Engineer: The target is the probable glycine cleavage system H protein, with this sequence: MKVEGYEVKEGFYYTATHEWASVEGAKIRIGLSDFAQKSLHEIVFVELPHKGAKVSQKNSIGTVESVKAVSEVFSPVSGEIIEVNEKLLDKPELINEKPYEEGWIAIIKADKIHADLKNLMNTENYMHHVKEEAKKH

The starting minibinder is: SFFDVDAMSEDELENNIYGLVDIKKALMKQVRELEAVKEAAGPGTPEAEAADRKRAVLEYQVSIVDAMIAELKQGLAALQ

Structure prediction before any mutation:
């Protein structure tokens, strides 16, 4: 789906800071949205969370760095990091090229998935959020 | 201060940022290799403690590289 020229993945959940969460059975896959990667431009470095780390919803778990900016990646859910996308250490541009697919950042075993999802935007609410964010430049 | 950023062009600032990011990637690769050495050796072993000492030096070097990159980015922002 598209809004203001930005891709939005149907069936994903989103944070106000433009992280996505995909519910995949017992696991939550996370990454940065198309809006986020376009706003950052070319990503040249990614600091991944540590496998096994305990994370809380809305807390920083890593960073992405472009030539012009550094942005924190905030966790959409609370839980434990069980996988990280190590390809991003060599190919950070995957976040720009395939933000919803190969550009994923981490997989989380969520503690309270139902409670955490209530604090996230669904696809329709996130499309509205992107429209408002695009007006701000 | 690491650079005279006011005397640098946009191209010079960007090229130095790219070069420092490459250095940062190489340092972080060594940090990850030492984390693997520590994990394989087990906690409290002489090998794990030696790996931790080497990792601390590398992480300090990463902090210096990050400060250099931040200074260059401030210079770049001032041109835009």
């Amino acid at each position: 789906m598209k809004v203001e020229g930005y891709e939005v993945k149907e069936g994903f959940y989103y944070t106000a800071t433009h992280e996505w969460a995909s519910v995949e059975g017992a696991k939550i896959r996370i990454g940065l949205s198309d809006f986020a990667q376009k706003s950052l431009h070319e990503i040249v470095f990614v600091e991944l969370p540590h496998k096994g780390a305990k994370v809380s919803q809305k807390n920083s778990i890593g960073t992405v760095e472009s030539v012009k900016a550094v942005s924190e990646v905030f966790s959409p859910v609370s839980g434990e990091i069980i996988e990280v996308n190590e390809k991003l250490l060599d190919k950070p541009e995957l976040i720009n090229e395939k933000p919803y697919e190969e550009g994923w950042i981490a997989i989380i075993k969520a503690d309270k998935i139902h409670a955490d999802l209530k604090n996230l935007m669904n696809t329709e609410n996130y499309m509205h959020h992107v429209k408002e964010e695009a007006k701000k430049h | 201060s690491f650079f005279d950023v006011d005397a640098m062009s946009e191209d010079e600032l960007e090229n130095n940022i790219y070069g420092l990011v490459d250095i940062k990637k190489a340092l972080m690769k060594q940090v990850r290799e030492l984390e693997a050495v520590k994990e394989a050796a087990g906690p409290g072993t002489p090998e794990a403690e030696a790996a931790d000492r080497k990792r601390a030096v590398l992480e300090y070097q990463v902090s210096i590289v990050d400060a250099m990159i931040a200074e260059l980015k401030q210079g770049l922002a001032a041109l835009q």

Analyst: All structures and binding effects here are computed, with no experimental measurements behind them.

Engineer: Does M to K at position 28, in the binder's first helix, loosen its predicted hold on the target?

Analyst: No, the predicted hold becomes firmer. Methionine only grazes the target's F45. Lysine rests against that ring and forms a salt bridge with the target's E47, so its long stem and positive tip probably both suit this strand. This variant becomes the running best.

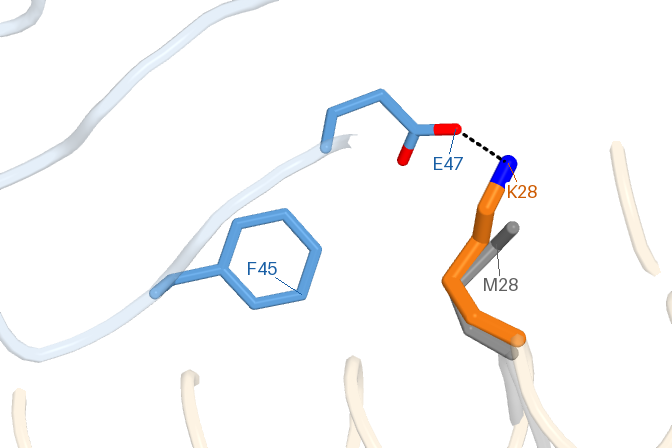
M to K at position 28 near the target's F45 and E47, with the old side chain gray, the new one orange and target residues blue. Dashes in these pictures mark polar contacts in a single prediction; the discussion ignores those that don't recur across predictions.

Engineer: Is Y to K at position 18 an improvement or a regression?

Analyst: Neither; predicted binding is on par. This first-helix tyrosine hydrogen-bonds to the target's E42 and lies against E42, V44 and V67. Lysine makes a salt bridge with E42 and keeps V67 but loses V44, while the binder's E14 gains contact with V67. The gains seem to offset the losses, and Y18 stays.

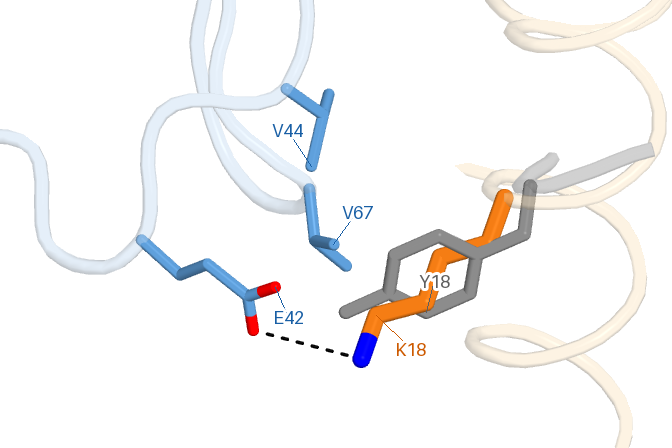
Y to K at position 18, with the target's E42, V44 and V67.

Engineer: Is the variant with K to L at position 24 predicted to bind weaker or stronger than the running best?

Analyst: Much weaker, by prediction. From the first helix, K24 leans on the target's F45 and forms a salt bridge with its E65. With leucine, no reliable bound arrangement emerges. Leucine cannot pair with a carboxylate, which may be the cost.

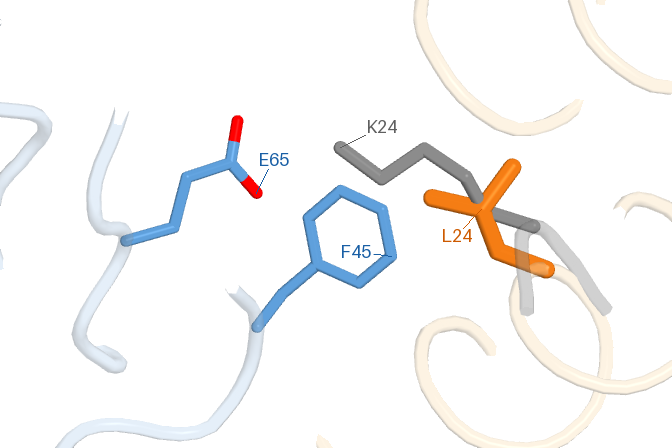
K to L at position 24, with the target's F45 and E65.

Engineer: Is K to V at position 24 expected to make the binder stickier?

Analyst: No, it is predicted to be far less sticky, and its placement is again uncertain. Valine is shorter still and also uncharged. Both results suggest that this spot needs reach and positive charge to serve the target's F45 and E65 together. K24 stays.

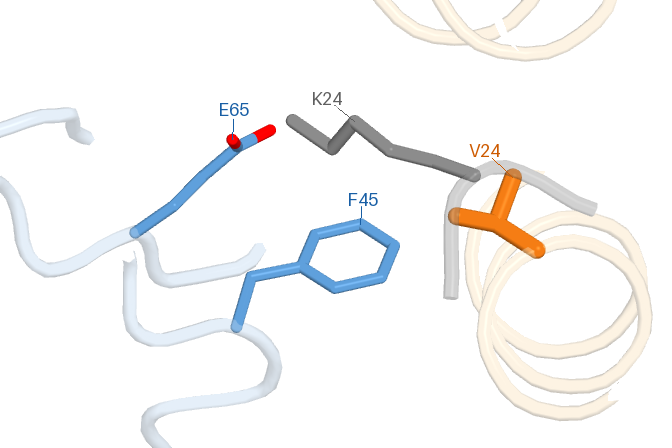
K to V at position 24, with the target's F45 and E65.

Engineer: Does K to D at position 73, in the second helix, improve computed affinity?

Analyst: No, predicted affinity drops sharply. K73 forms a salt bridge with the target's E65, lies against E65 and V67, and hydrogen-bonds to the backbone of S66 and A69. The aspartate variant has no dependable docking position. Aspartate cannot donate those hydrogen bonds and probably repels E65.

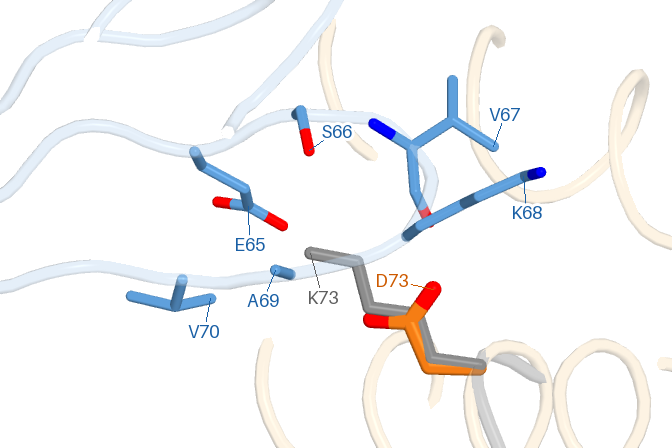
K to D at position 73, laid onto the earlier design's pose, with the target's E65 through V70.

Engineer: Is R to F at position 32 expected to weaken the hold?

Analyst: Yes, the modelled hold is greatly reduced. R32, in the first helix, rests on L89 in a target helix. An aromatic ring might seem a good partner for leucine, yet this variant cannot be placed with confidence. Arginine apparently offers more than a nonpolar surface.

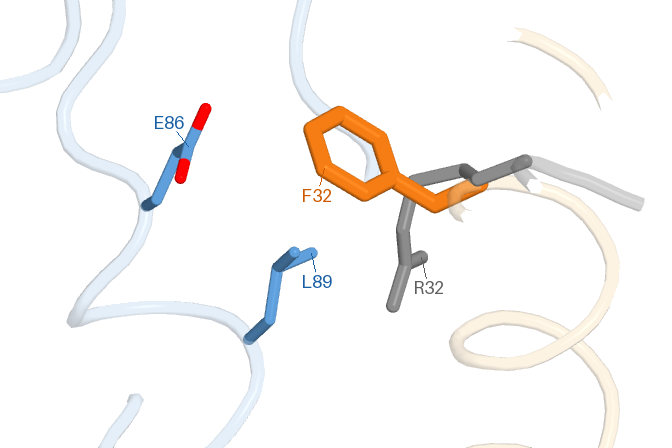
R to F at position 32, with the target's E86 and L89.

Engineer: How does K to E at position 73 compare with the running best?

Analyst: It is a large predicted regression, with no trustworthy binding arrangement. Glutamate reaches farther than aspartate but likewise gives up lysine's positive charge and hydrogen-bond donors. Extra length does not seem to rescue an acid facing the target's E65, so K73 stays.

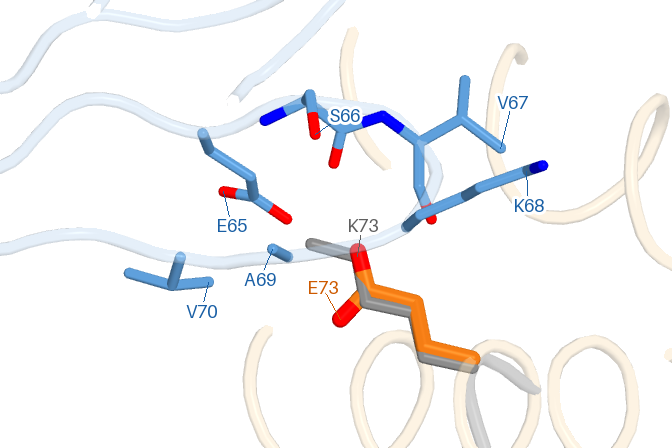
K to E at position 73, laid onto the earlier design's pose, with the target's E65 through V70.

Engineer: Is the variant with K to L at position 25 expected to bind weaker or stronger?

Analyst: Far weaker, by prediction. K25, in the first helix, lies against the target's F45 and hydrogen-bonds to the backbone of V44. The leucine variant finds no convincing position on the target. Its side chain cannot make that bond, which may help hold the helix against the strand.

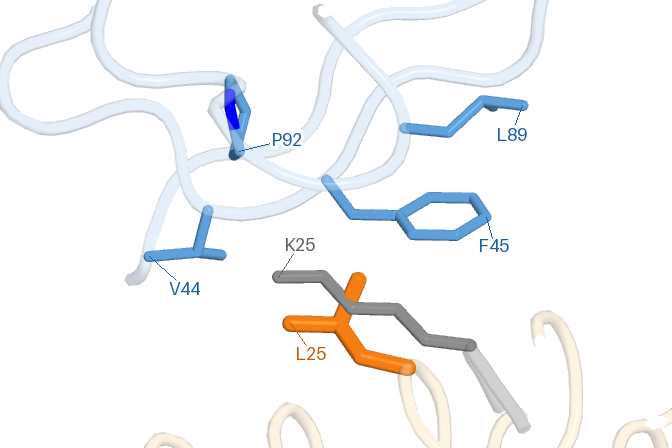
K to L at position 25, with the target's V44, F45, L89 and P92.

Engineer: Is the binder predicted to be stickier with Q to L at position 80?

Analyst: No, it is expected to be about equally sticky. Glutamine at the binder's tail only brushes the target's K68, and leucine makes no lasting contact. The binder's K73 also loses its hydrogen bond to the target's A69 backbone, at no evident cost. Q80 stays.

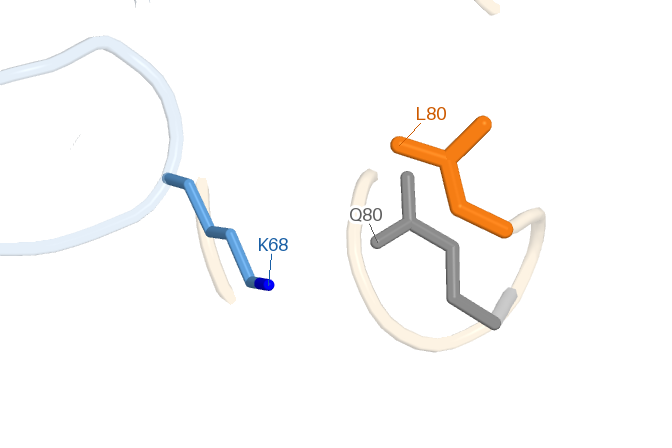
Q to L at position 80, with the target's K68.

Engineer: What does I to L at position 69 do to modelled affinity?

Analyst: Predicted affinity improves. Both side chains, in the second helix, only skim the target's E65, and the binder's K73 loses its bond to the target's A69 backbone, so the contacts don't explain the gain. One possibility is that a side chain without isoleucine's branch near the backbone suits the helix better. L69 joins K28 in the running best.

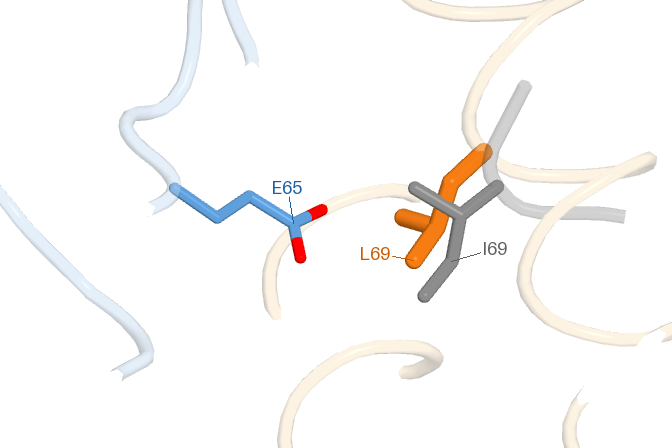
I to L at position 69, with the target's E65.

Engineer: Does V to A at position 37 reduce the predicted hold?

Analyst: No, the computed hold is essentially unaffected. Neither residue at this first-helix position touches the target consistently, so trimming the side chain probably takes nothing from the interface. V37 stays.

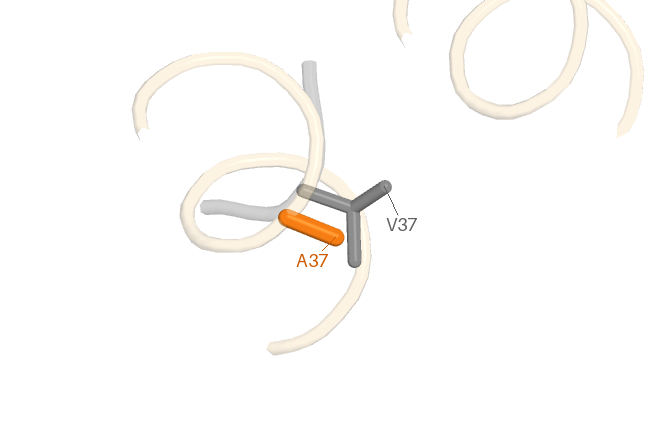
V to A at position 37, with no target residue close enough to be drawn.

Engineer: Is K to W at position 73 an improvement or a regression?

Analyst: A large regression in predicted binding. Tryptophan spreads over the target's E65, K68, A69 and V70 and keeps the hydrogen bond to the S66 backbone, but loses the E65 salt bridge and the V67 contact. The binder's E10 and E14 gain salt bridges with the target's K68, and E14 touches V67. Those additions apparently cannot replace a positive charge at 73, so the change is dropped.

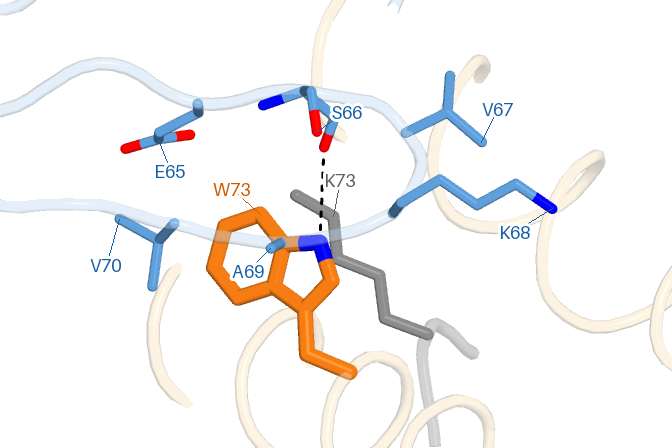
K to W at position 73, with the target's E65 through V70.

Engineer: With V to M at position 21, is predicted binding weaker or stronger?

Analyst: It is expected to be much weaker. The binder's V21 sits against the target's V44, a compact nonpolar contact between first helix and strand. With methionine, the binding arrangement becomes uncertain. The longer side chain may not fit the space, and V21 stays.

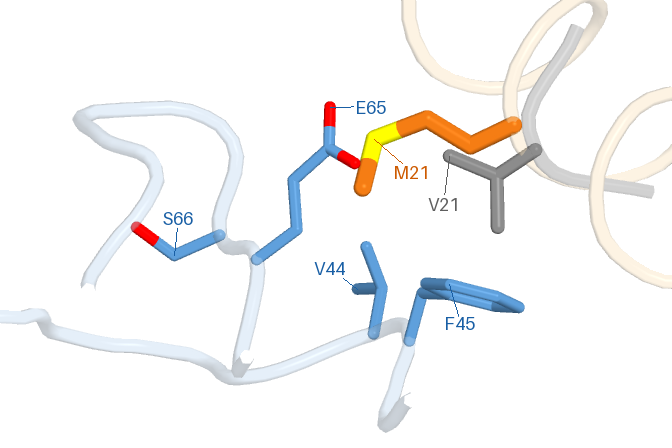
V to M at position 21, with the target's V44, F45, E65 and S66.

Engineer: Is A to E at position 50 expected to make the binder stickier?

Analyst: No, predicted stickiness is about equal. Neither residue at this second-helix position has a lasting target contact, so the new charge is probably too remote to matter. A50 stays.

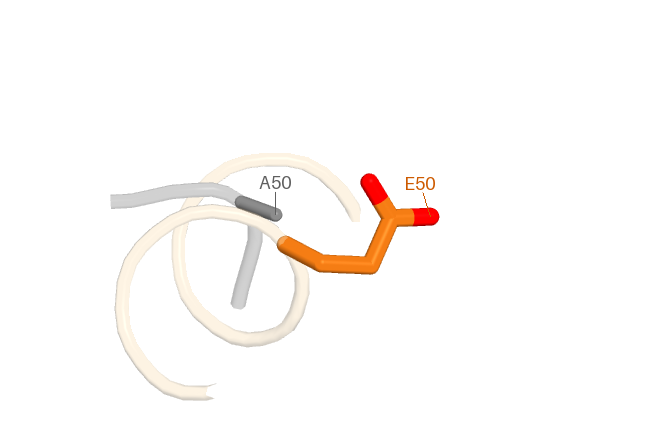
A to E at position 50, with no target residue near enough to be drawn.

Engineer: Does R to K at position 32 improve predicted affinity?

Analyst: No, computed affinity falls steeply. Lysine keeps the charge and forms a salt bridge with the target's E86, but gives up arginine's contact with L89. Since phenylalanine also fares poorly, the position may need arginine's particular reach and flat, charged tip. R32 stays.

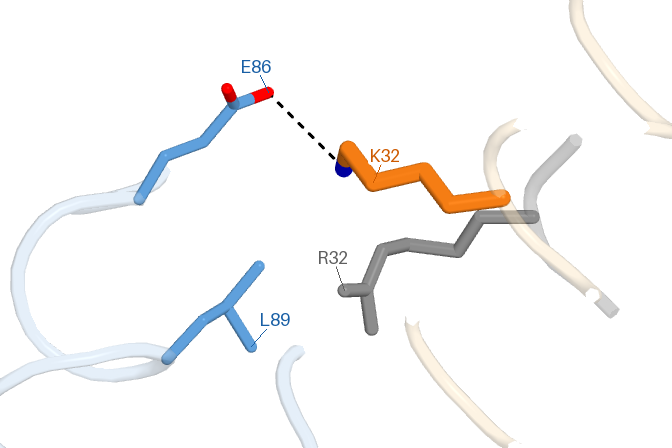
R to K at position 32, with the target's E86 and L89.

Engineer: Does K to M at position 25 loosen the modelled hold?

Analyst: Yes, the predicted hold is much looser. Methionine still lies against the target's F45 and also touches D90, but the hydrogen bond to the V44 backbone is gone. Together with leucine, this suggests that nonpolar contact cannot substitute for lysine's charged, hydrogen-bonding tip. K25 stays.

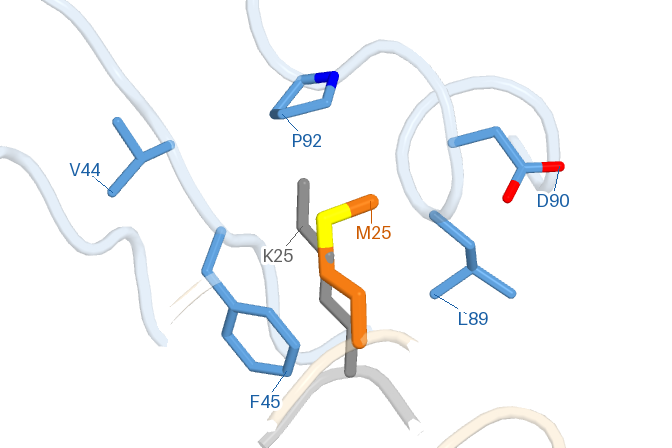
K to M at position 25, with the target's V44, F45, L89, D90 and P92.

Engineer: Is L to K at position 69 better or worse than the running best?

Analyst: Neither; it is predicted to perform on par. Where leucine only skims the target's E65, lysine presses against it and forms a salt bridge. However, the binder's K24 loses its own bridge to E65, and K28 loses contact with the target's F45. The new pairing seems to replace existing ones, so L69 stays.

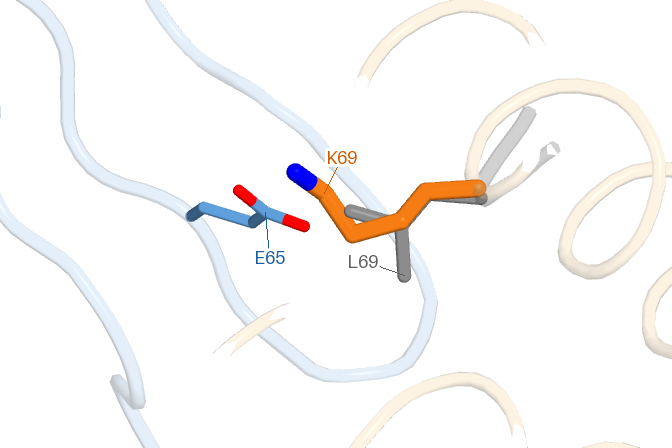
L to K at position 69, with the target's E65.

Engineer: Is the variant with K to R at position 73 predicted to bind weaker or stronger?

Analyst: Stronger, by prediction. Arginine keeps the salt bridge with the target's E65 and the hydrogen bond to the S66 backbone. It trades lysine's packing on E65 and V67 for a hydrogen bond to the V67 backbone and contact with K68, which the binder's L76 now touches too. Its broad tip probably engages more of this loop while preserving the positive charge. The change is kept.

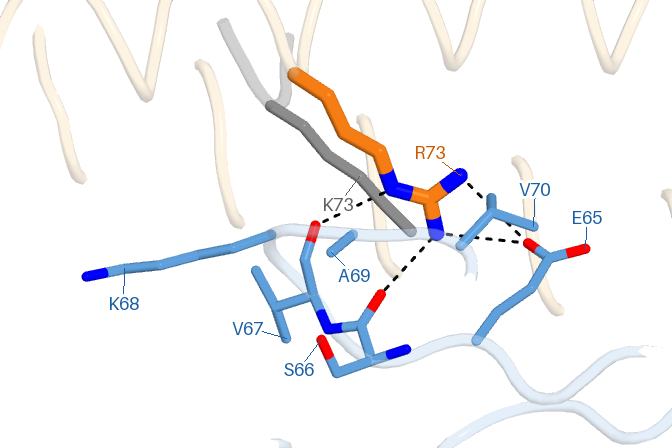
K to R at position 73, with the target's E65 through V70.

Engineer: Which design is best overall?

Analyst: The one combining M to K at position 28, I to L at position 69 and K to R at position 73. It is predicted to bind far better than the start, with a confidently modelled interface. Its sequence is: SFFDVDAMSEDELENNIYGLVDIKKALKKQVRELEAVKEAAGPGTPEAEAADRKRAVLEYQVSIVDAMLAELRQGLAALQ

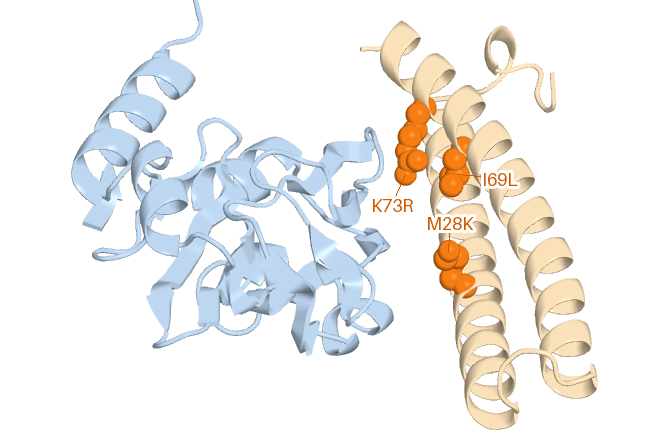
The whole final complex, with the target pale blue, the binder pale orange and the side chains that differ from the start as orange spheres.

Engineer: What does this target want from a binder?

Analyst: The predictions favor long, positive side chains that lie across the surface and end at an acid or the backbone. On the first helix, K24, K25 and K28 all rest on the target's F45 while reaching its E65, V44 backbone and E47, respectively. On the second, R73 pairs with the target's E65 and bonds to the adjoining loop.

They also favor compact V21 against the target's V44 and arginine at 32 against its L89. The binder's I17 and Y18 cover the target's V67, with tyrosine or lysine at 18 able to engage E42. Leucine or lysine serves at 69, and positions 37, 50 and 80 are indifferent to the changes tried.

They argue against nonpolar replacements at 24 and 25, acids or tryptophan at 73, methionine at 21, and phenylalanine or lysine at 32. A new salt bridge is no assurance of better predicted binding when it comes at the expense of an existing contact.